Q: The target is the globin domain-containing protein from Saitoella complicata.

Target sequence: MKGFRKQQEKKEASPPPVLMSEEEIKVVRDSWYQVMHPTSSTPQKFIKTPLSLQQEYPFAPPLSPASLFTYTFYSNLFILHPELRSMFSNIHAQSAALAGVVSTSVNMLNNIEALAPKLEAMGRAHRDLYNVKSEMYETVGEVLLLSLRERLGEGWSGSIEKGILIFPNIP

Starting minibinder: GKIERLRKTAEEGFDFARELLEEAARNNPELSDEIREVIDELDDSRRKAEEIFRDDPDDPNFIEKLQATKPDSGFSPFAVIALFL

Predicted structure:
């Protein structure tokens, strides 16, 4: 069993059989670009923002489409799972960091071998240092997909869903 | 043994989370102040964890103390990454 990167021994490594074709990478990048640069044909429905999120941004609307996506994400998360609200501090800064990390990760898809070990190491740290359970990652993943569908509207496709599922689950 | 593996896991997680956050700040200047706040929270959590690894490795409550270094949300800089893991 030489360094085989199957799920059993590769928990600390990214999904080694990540087989993203250039076409799949393009779909993911184009979809994220559309989220970041919405047009009049893309639904621009107002985020169903909980009052507490509005209090954290009392002086400014979302500064960018990335902030709009992350507002959508946190709004959906807290509407569907209100018990999680207390687990998030500083939503403003974490929203910006989420958007920035997603953009950076999308830009690195052509070099997934460099990105994947970093994601795995961070996942291990969450599990081992902070005892984050797999149910939390499933919940976050479901809300992420919902929020992407809302932002993309007619632009949603199965290729986008496949691209999001490329990142491994925390063991 | 176990404590040393956990310390290494923590160092790798902090290093890579910080690297991604700094890259995100460079690539998104309009968000850099907010992302810097998250980096500062990461650095603070890292410092607290390092103190526990150094000062209290034999404490029977070591794991509980370590878990208490996370931000109140449980989603400090690592929560930014939970979507991908």
């Amino acid at each position: 069993m030489k360094g085989f990167r199957k799920q059993q021994e590769k928990k600390e490594a990214s999904p080694p059989p990540v087989l993203m074709s250039e076409e799949e990478i393009k779909v993911v990048r184009d979809s994220w670009y559309q989220v970041m640069h919405p047009t009049s044909s893309t639904p621009q429905k107002f985020i169903k923002t909980p009052l507490s999120l509005q209090q954290e941004y009392p002086f400014a609307p979302p500064l960018s489409p990335a902030s709009l996506f992350t507002y959508t994400f946190y709004s959906n998360l807290f509407i569907l799972h209100p018990e999680l609200r207390s687990m998030f501090s500083n939503i403003h800064a974490q929203s910006a960091a989420l958007a920035g990390v997603v953009s950076t990760s999308v830009n690195m898809l052509n070099n997934i071998e460099a990105l994947a070990p970093k994601l795995e190491a961070m996942g291990r740290a969450h599990r081992d240092l902070y005892n984050v359970k797999s149910e939390m990652y499933e919940t976050v993943g479901e809300v992420l997909l919902l929020s992407l569908r809302e932002r993309l509207g007619e632009g949603w496709s199965g290729s986008i869903e496949k691209g999001i599922l490329i990142f491994p689950n925390i063991p | 043994g176990k404590i040393e593996r956990l310390r290494k896991t923590a160092e790798e997680g902090f290093d890579f989370a910080r690297e991604l956050l700094e890259e995100a700040a460079r690539n998104n200047p309009e968000l850099s102040d907010e992302i810097r706040e998250v980096i500062d929270e990461l650095d603070d959590s890292r410092r607290k964890a390092e103190e526990i690894f150094r000062d209290d490795p034999d404490d029977p409550n070591f794991i509980e103390k370590l878990q208490a270094t996370k931000p109140d949300s449980g989603f400090s800089p690592f929560a930014v990454i939970a979507l991908f893991l």

The structures and binding effects discussed here, however plausible, are only computed predictions, not measurements.

What do A24L and S73V do to the binder in the first trial?

A: They are predicted to be damaging, so the starting design remains the running best. A24, in helix 1, rests against target G100 and V101, while S73, in helix 4, only grazes target M87 to S89 and Q94. Leucine may crowd alanine's space, but the variant has no reliable pose to confirm this.

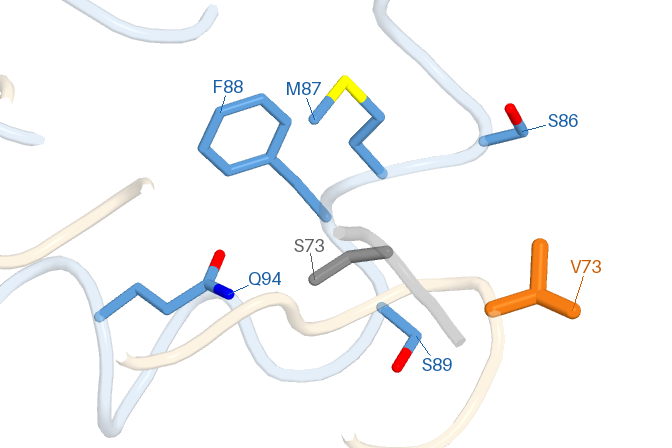
S73V beside target M87, F88, S89 and Q94, with the old side chain gray, the new one orange and target residues blue. Each close-up shows one of several predicted models, with close polar atoms joined by dashes; the text follows the consensus of the predictions, so the two can differ.

Q: What about Q67L with T69R, in helix 3?

A: This pair is also predicted to be damaging. Both original residues lie at the fringe of the interface, near target Y130. The variant cannot be placed with confidence, and those faint contacts don't explain the loss.

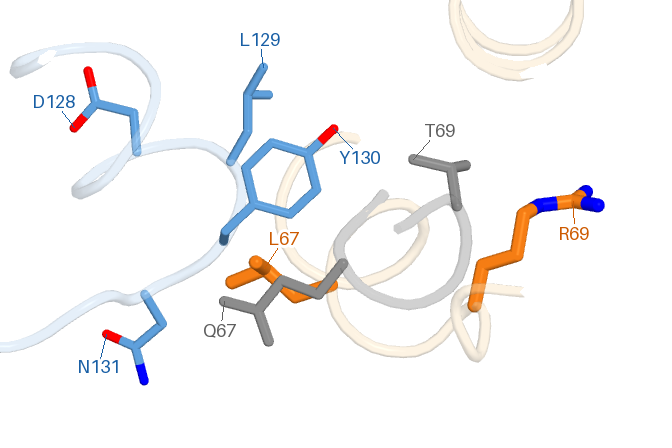
Q67L and T69R near target L129, Y130 and N131.

Q: How do T9I and G74L fare?

A: They are predicted to be strongly advantageous and become the running best. In helix 1, I9 keeps threonine's packing on target R124 and A125 and adds D128. In helix 4, G74 made a backbone hydrogen bond to target M87; L74 instead bonds through its backbone to target H126 and packs on H126 and Y130. Binder T69 and D72 gain hydrogen bonds to target Y130 and S89, respectively, though F75 and A79 lose theirs. Extra buried hydrophobic surface plausibly helps, but either substitution could be responsible.

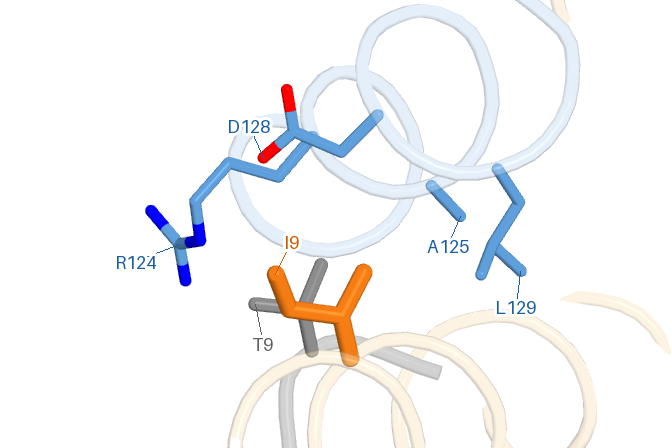
T9I with target R124, A125, D128 and L129.

Q: On that new design, what follows from L31F and P71I?

A: The prediction is severely damaging. In helix 2, F31 extends leucine's contact with target A96 to A66 and A99. Loop residue 71 touches target Y130 either way, but binder K70 loses that contact. Removing proline may loosen the loop leading into helix 4.

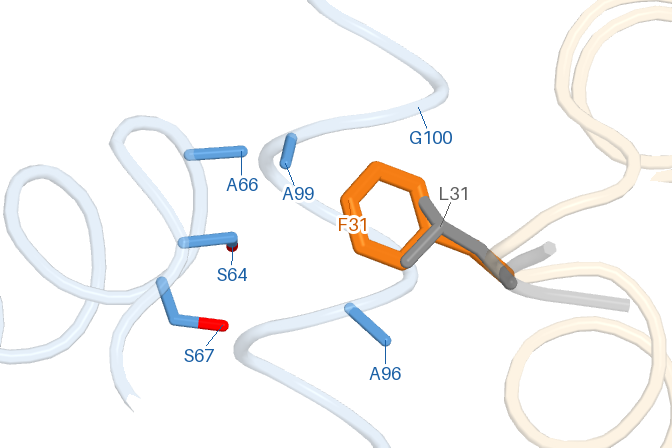
L31F among target A66, A96 and A99.

Q: And E34V with L74N?

A: Together they are predicted to be highly damaging. V34, in helix 2, meets target H92, A93 and A96, as glutamate did. The small, polar N74 gives up leucine's packing on target H126 and Y130 and its backbone hydrogen bond, making it the likelier cause.

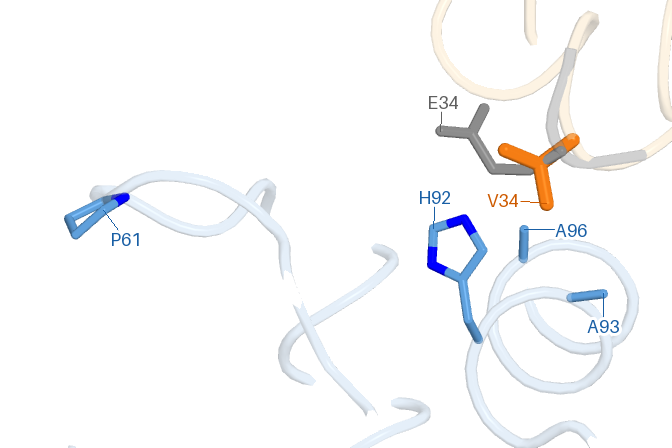
E34V facing target H92, A93 and A96.

Q: What happens when A24L is paired with F84Q?

A: A heavily damaging effect is predicted, with no dependable pose. F84, in helix 4, lightly brushed target I164 and F167, nonpolar neighbors that may suit glutamine poorly. Both pairs containing A24L lose ground, hinting that there is little room opposite target G100.

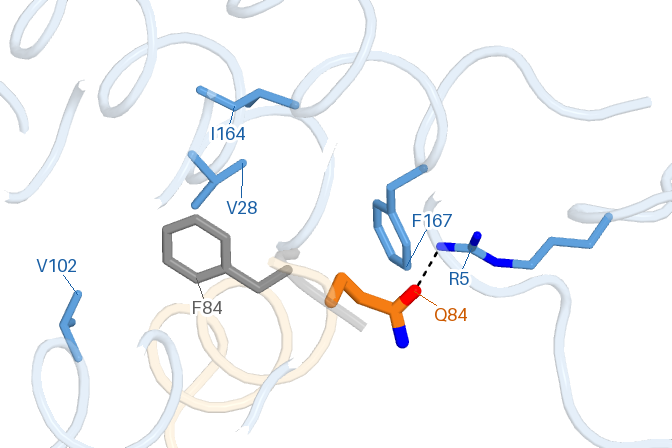
F84Q near target V102, I164 and F167.

Q: How do L31P and E37R, both in helix 2, compare with the running best?

A: They are predicted to be damaging. P31 still touches target A96, although proline can distort a helix. E37 hydrogen-bonded to target N90 and packed on A93, whereas the longer, oppositely charged arginine only skims N90. Either change could account for the decline.

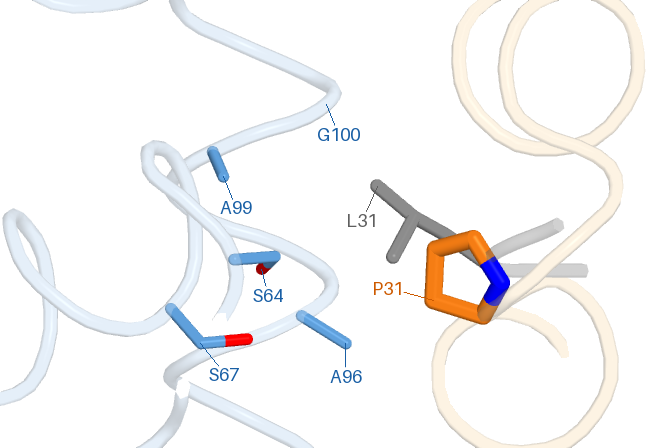
L31P near target A96, A99 and G100.

Q: What if L31K comes with A79H?

A: That too is predicted to be damaging. K31 retains contact with target A96. In helix 4, A79 just reached target V140, and histidine finds no stable partner; binder L74 also stops packing on target H126. A larger, polar ring may fit this mostly hydrophobic region badly.

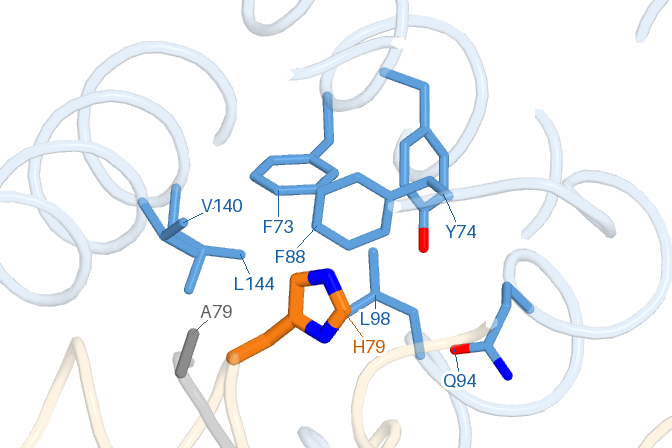
A79H with target F73, L98 and V140.

Q: What is the outcome for Q67F and S76Y?

A: The predictions make them very damaging. F67 gains packing on target Y130. However, S76, in helix 4, lay lightly against target Y74, F88, Q94 and L98, and tyrosine holds no lasting contact there. Its ring may be too large for the site.

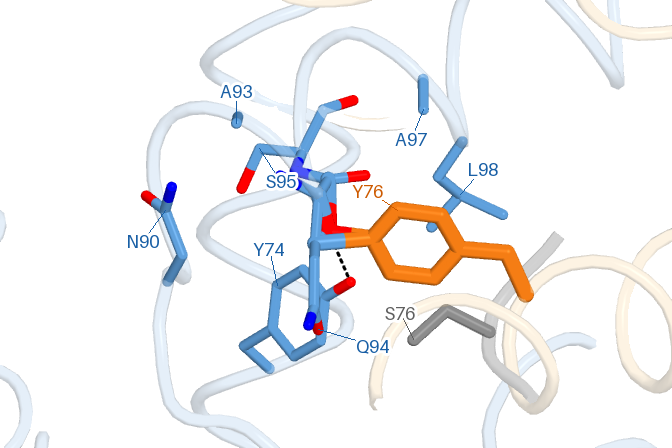
S76Y near target Y74, Q94 and L98.

Q: And F16L together with L74K?

A: These are predicted to be severely damaging, and no trustworthy pose emerges. F16, in helix 1, packed on target K118. Lysine at 74 puts a charge where leucine met target H126 and Y130. As with asparagine, the result suggests a hydrophobic preference there, though neither was tried alone.

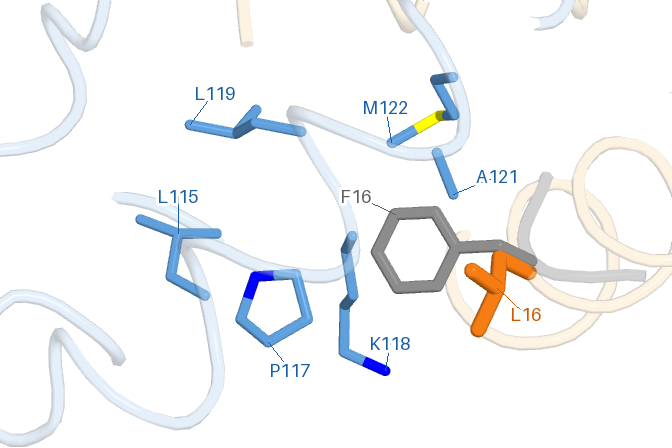
F16L beside target K118, A121 and M122.

Q: What do F78L and L85Q bring?

A: They are predicted to be advantageous and are carried into the running best. In helix 4, F78 touched target M122 and H126; L78 packs on H126, V132, M136, Y137 and V140. The terminal residue moves from target L115 and L119 to Y137, and binder F75 shifts toward target F73, Y74 and V140. Leucine may let the helix settle better against this hydrophobic surface, but the two contributions cannot be separated.

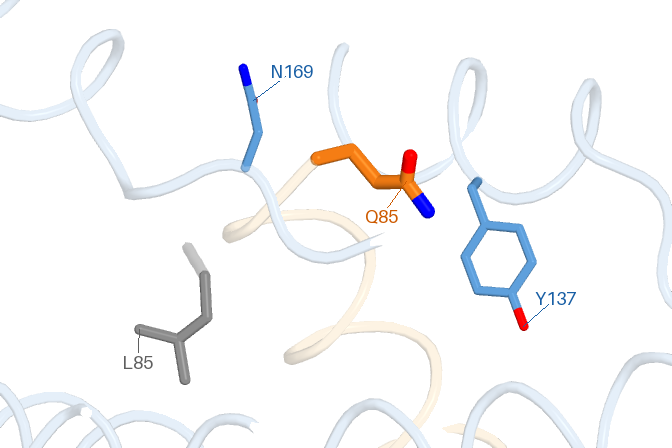
L85Q with target Y137 and N169, the old binder laid onto the new pose.

Q: From there, how do T69W and I81M perform?

A: Their predicted effect is damaging. Tryptophan loses threonine's hydrogen bond to target Y130 and hardly reaches that ring. In helix 4, M81 keeps isoleucine's contacts with target M122 and Y137, trading L119 for G123 and H126. The lost bond or methionine's greater flexibility could be the cost.

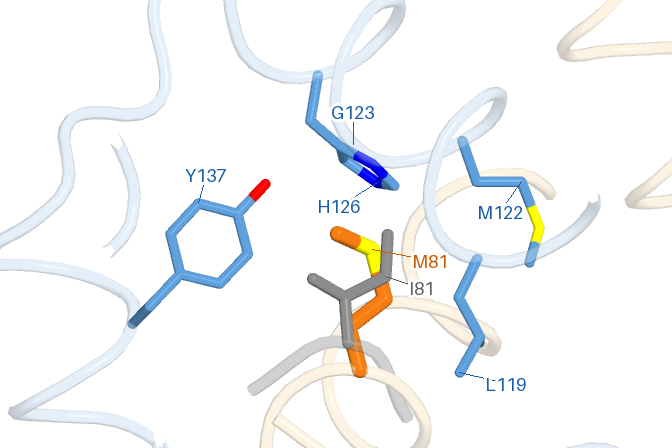
I81M among target L119, M122, H126 and Y137.

Q: What about A17L and Q85Y?

A: This combination is predicted to be strongly damaging. In helix 1, L17 packs on target M122 just as alanine did, while residue 85 leaves target Y137 for L119. Binder D72 loses its bond to the backbone of target S89. Added bulk may be displacing the binder.

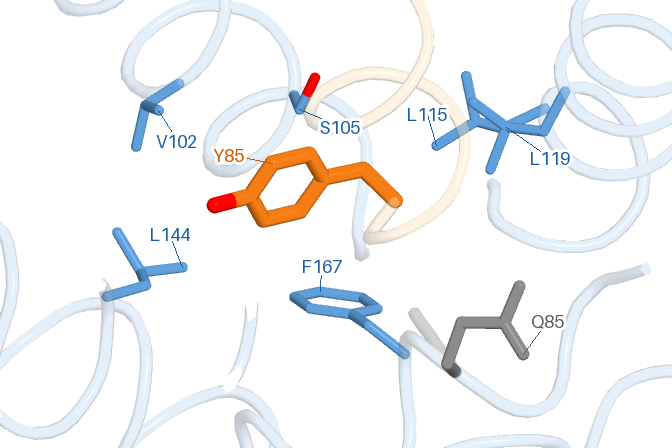
Q85Y with target L115, L119 and F167, the old binder laid onto the new pose.

Q: And A17V with K70L?

A: Again the prediction is highly damaging. V17 still meets target M122, and loop residue 70 still meets target Y130, but binder F16 loses its packing on M122. Both larger residues at 17 appear in losing pairs, so space there is perhaps limited.

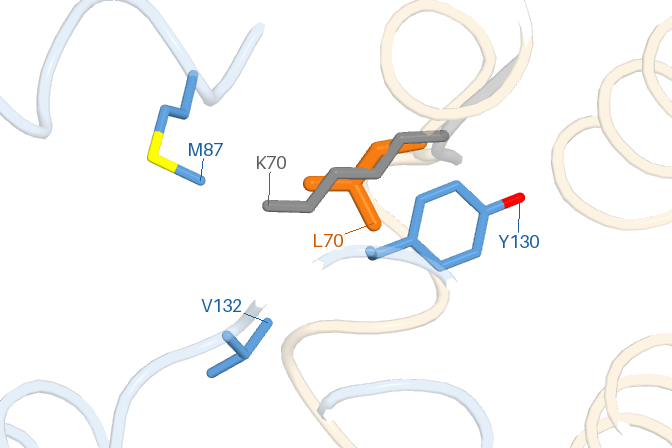
K70L near target M87, Y130 and V132.

Q: What do D72S and S76T do in helix 4?

A: They are predicted to be advantageous, giving a new running best. D72 hydrogen-bonded to target S89. S72 keeps the packing on target F88 and bonds to the backbones of M87 and S89, and to Q94. T76 retains serine's contact with target L98, adding A97 and a hydrogen bond to Q94. Small hydroxyl side chains seem to suit this polar patch, unlike the bulky tyrosine at 76. Elsewhere, binder Q67 gains a bond to the backbone of target L129, while T69 loses its bond to Y130.

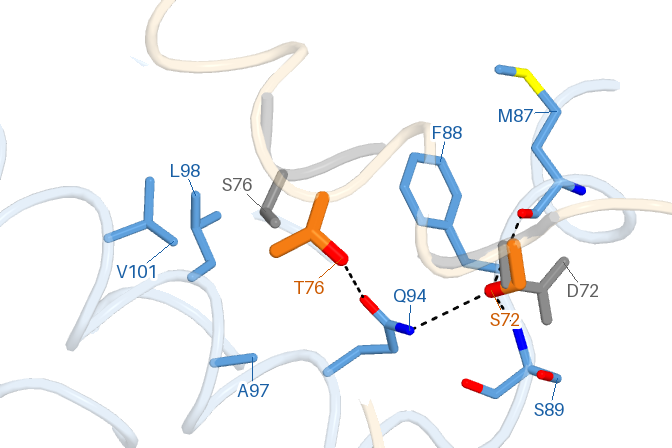
D72S and S76T with target M87, S89, Q94 and L98.

Q: How does that design respond to F16A and F75P?

A: The pair is predicted to be damaging. A16 keeps target K118 and M122 but loses A121. F75, in helix 4, packed on target M87, F88, H126 and Y130; proline reaches only F88. Removing two aromatic rings probably leaves the interface underfilled.

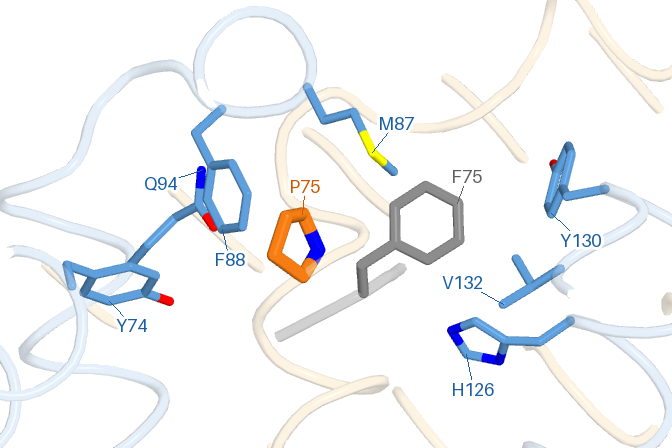
F75P near target M87, F88, H126 and Y130.

Q: What comes of L31H with F75W?

A: A severely damaging result is predicted. H31 packs on target A96, which leucine now only grazes. W75 keeps target M87 and F88 and gains M136 and a hydrogen bond to M87's backbone, but loses H126 and Y130. Tryptophan may be too large to sit as phenylalanine does.

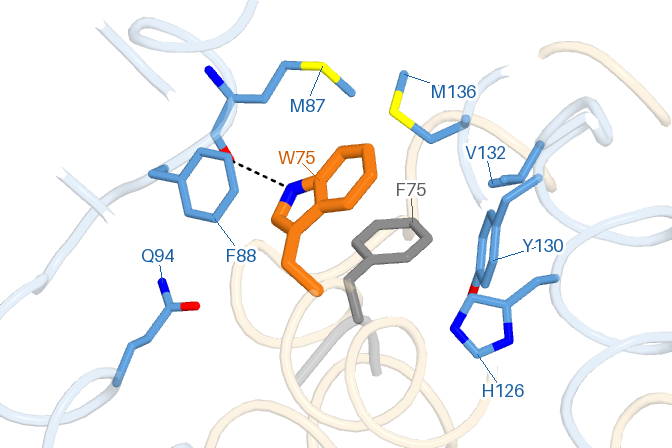
F75W with target M87, F88 and M136.

Q: And F75W with L78F?

A: These are predicted to be very damaging as well. W75 exchanges target Y130 for V132. F78 adds target V132 and M136 to leucine's H126, Y137 and V140, while binder S73 loses its bond to target Q94. Two enlarged side chains may compete for one space, despite the wider contact.

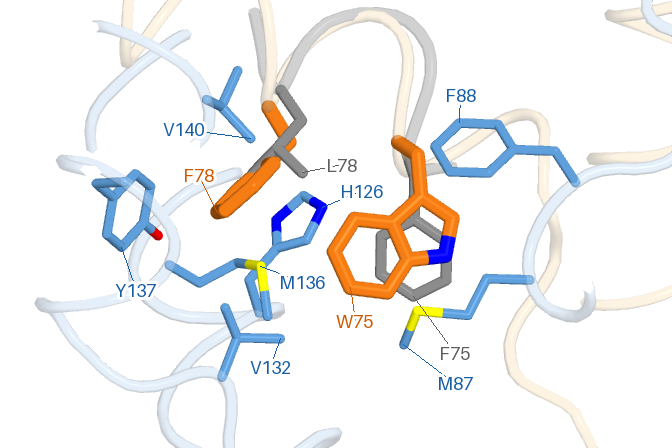
L78F and F75W among target H126, V132, M136 and V140.

Q: Which design is best overall?

A: The one carrying T9I, G74L, F78L, L85Q, D72S and S76T. It is predicted to bind far better than the start, with a confidently modelled interface.

Final sequence: GKIERLRKIAEEGFDFARELLEEAARNNPELSDEIREVIDELDDSRRKAEEIFRDDPDDPNFIEKLQATKPSSLFTPLAVIALFQ

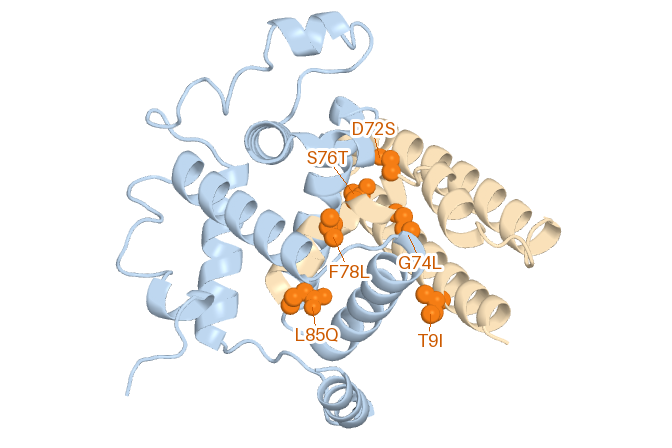
The whole final complex, with the target pale blue, the binder pale orange and side chains that differ from the start as orange spheres.

Q: What does this target want from a binder?

A: The predictions favor a well-fitted hydrophobic helix 4. Binder L74 and F75 pack on target H126 and Y130, and L78 and I81 on target Y137 and nearby nonpolar residues. Small hydroxyl side chains at binder 72, 73 and 76 hydrogen-bond to target Q94.

In helix 1, the favored arrangement has hydrophobic I9 and F16 against the target's K118 to L129 stretch, with acidic E12 and E19 pairing with target R124 and K118. In helix 2, binder E37 bonds to target N90.

Because substitutions came in pairs, individual preferences remain inferences. The predictions argue against enlarging binder A17, A24 or A79, polar or charged residues at 74, tryptophan or proline at 75, and an aromatic ring at 76 or 78. They favor side chains that fit the available space, even where a bulkier one would touch more of the target.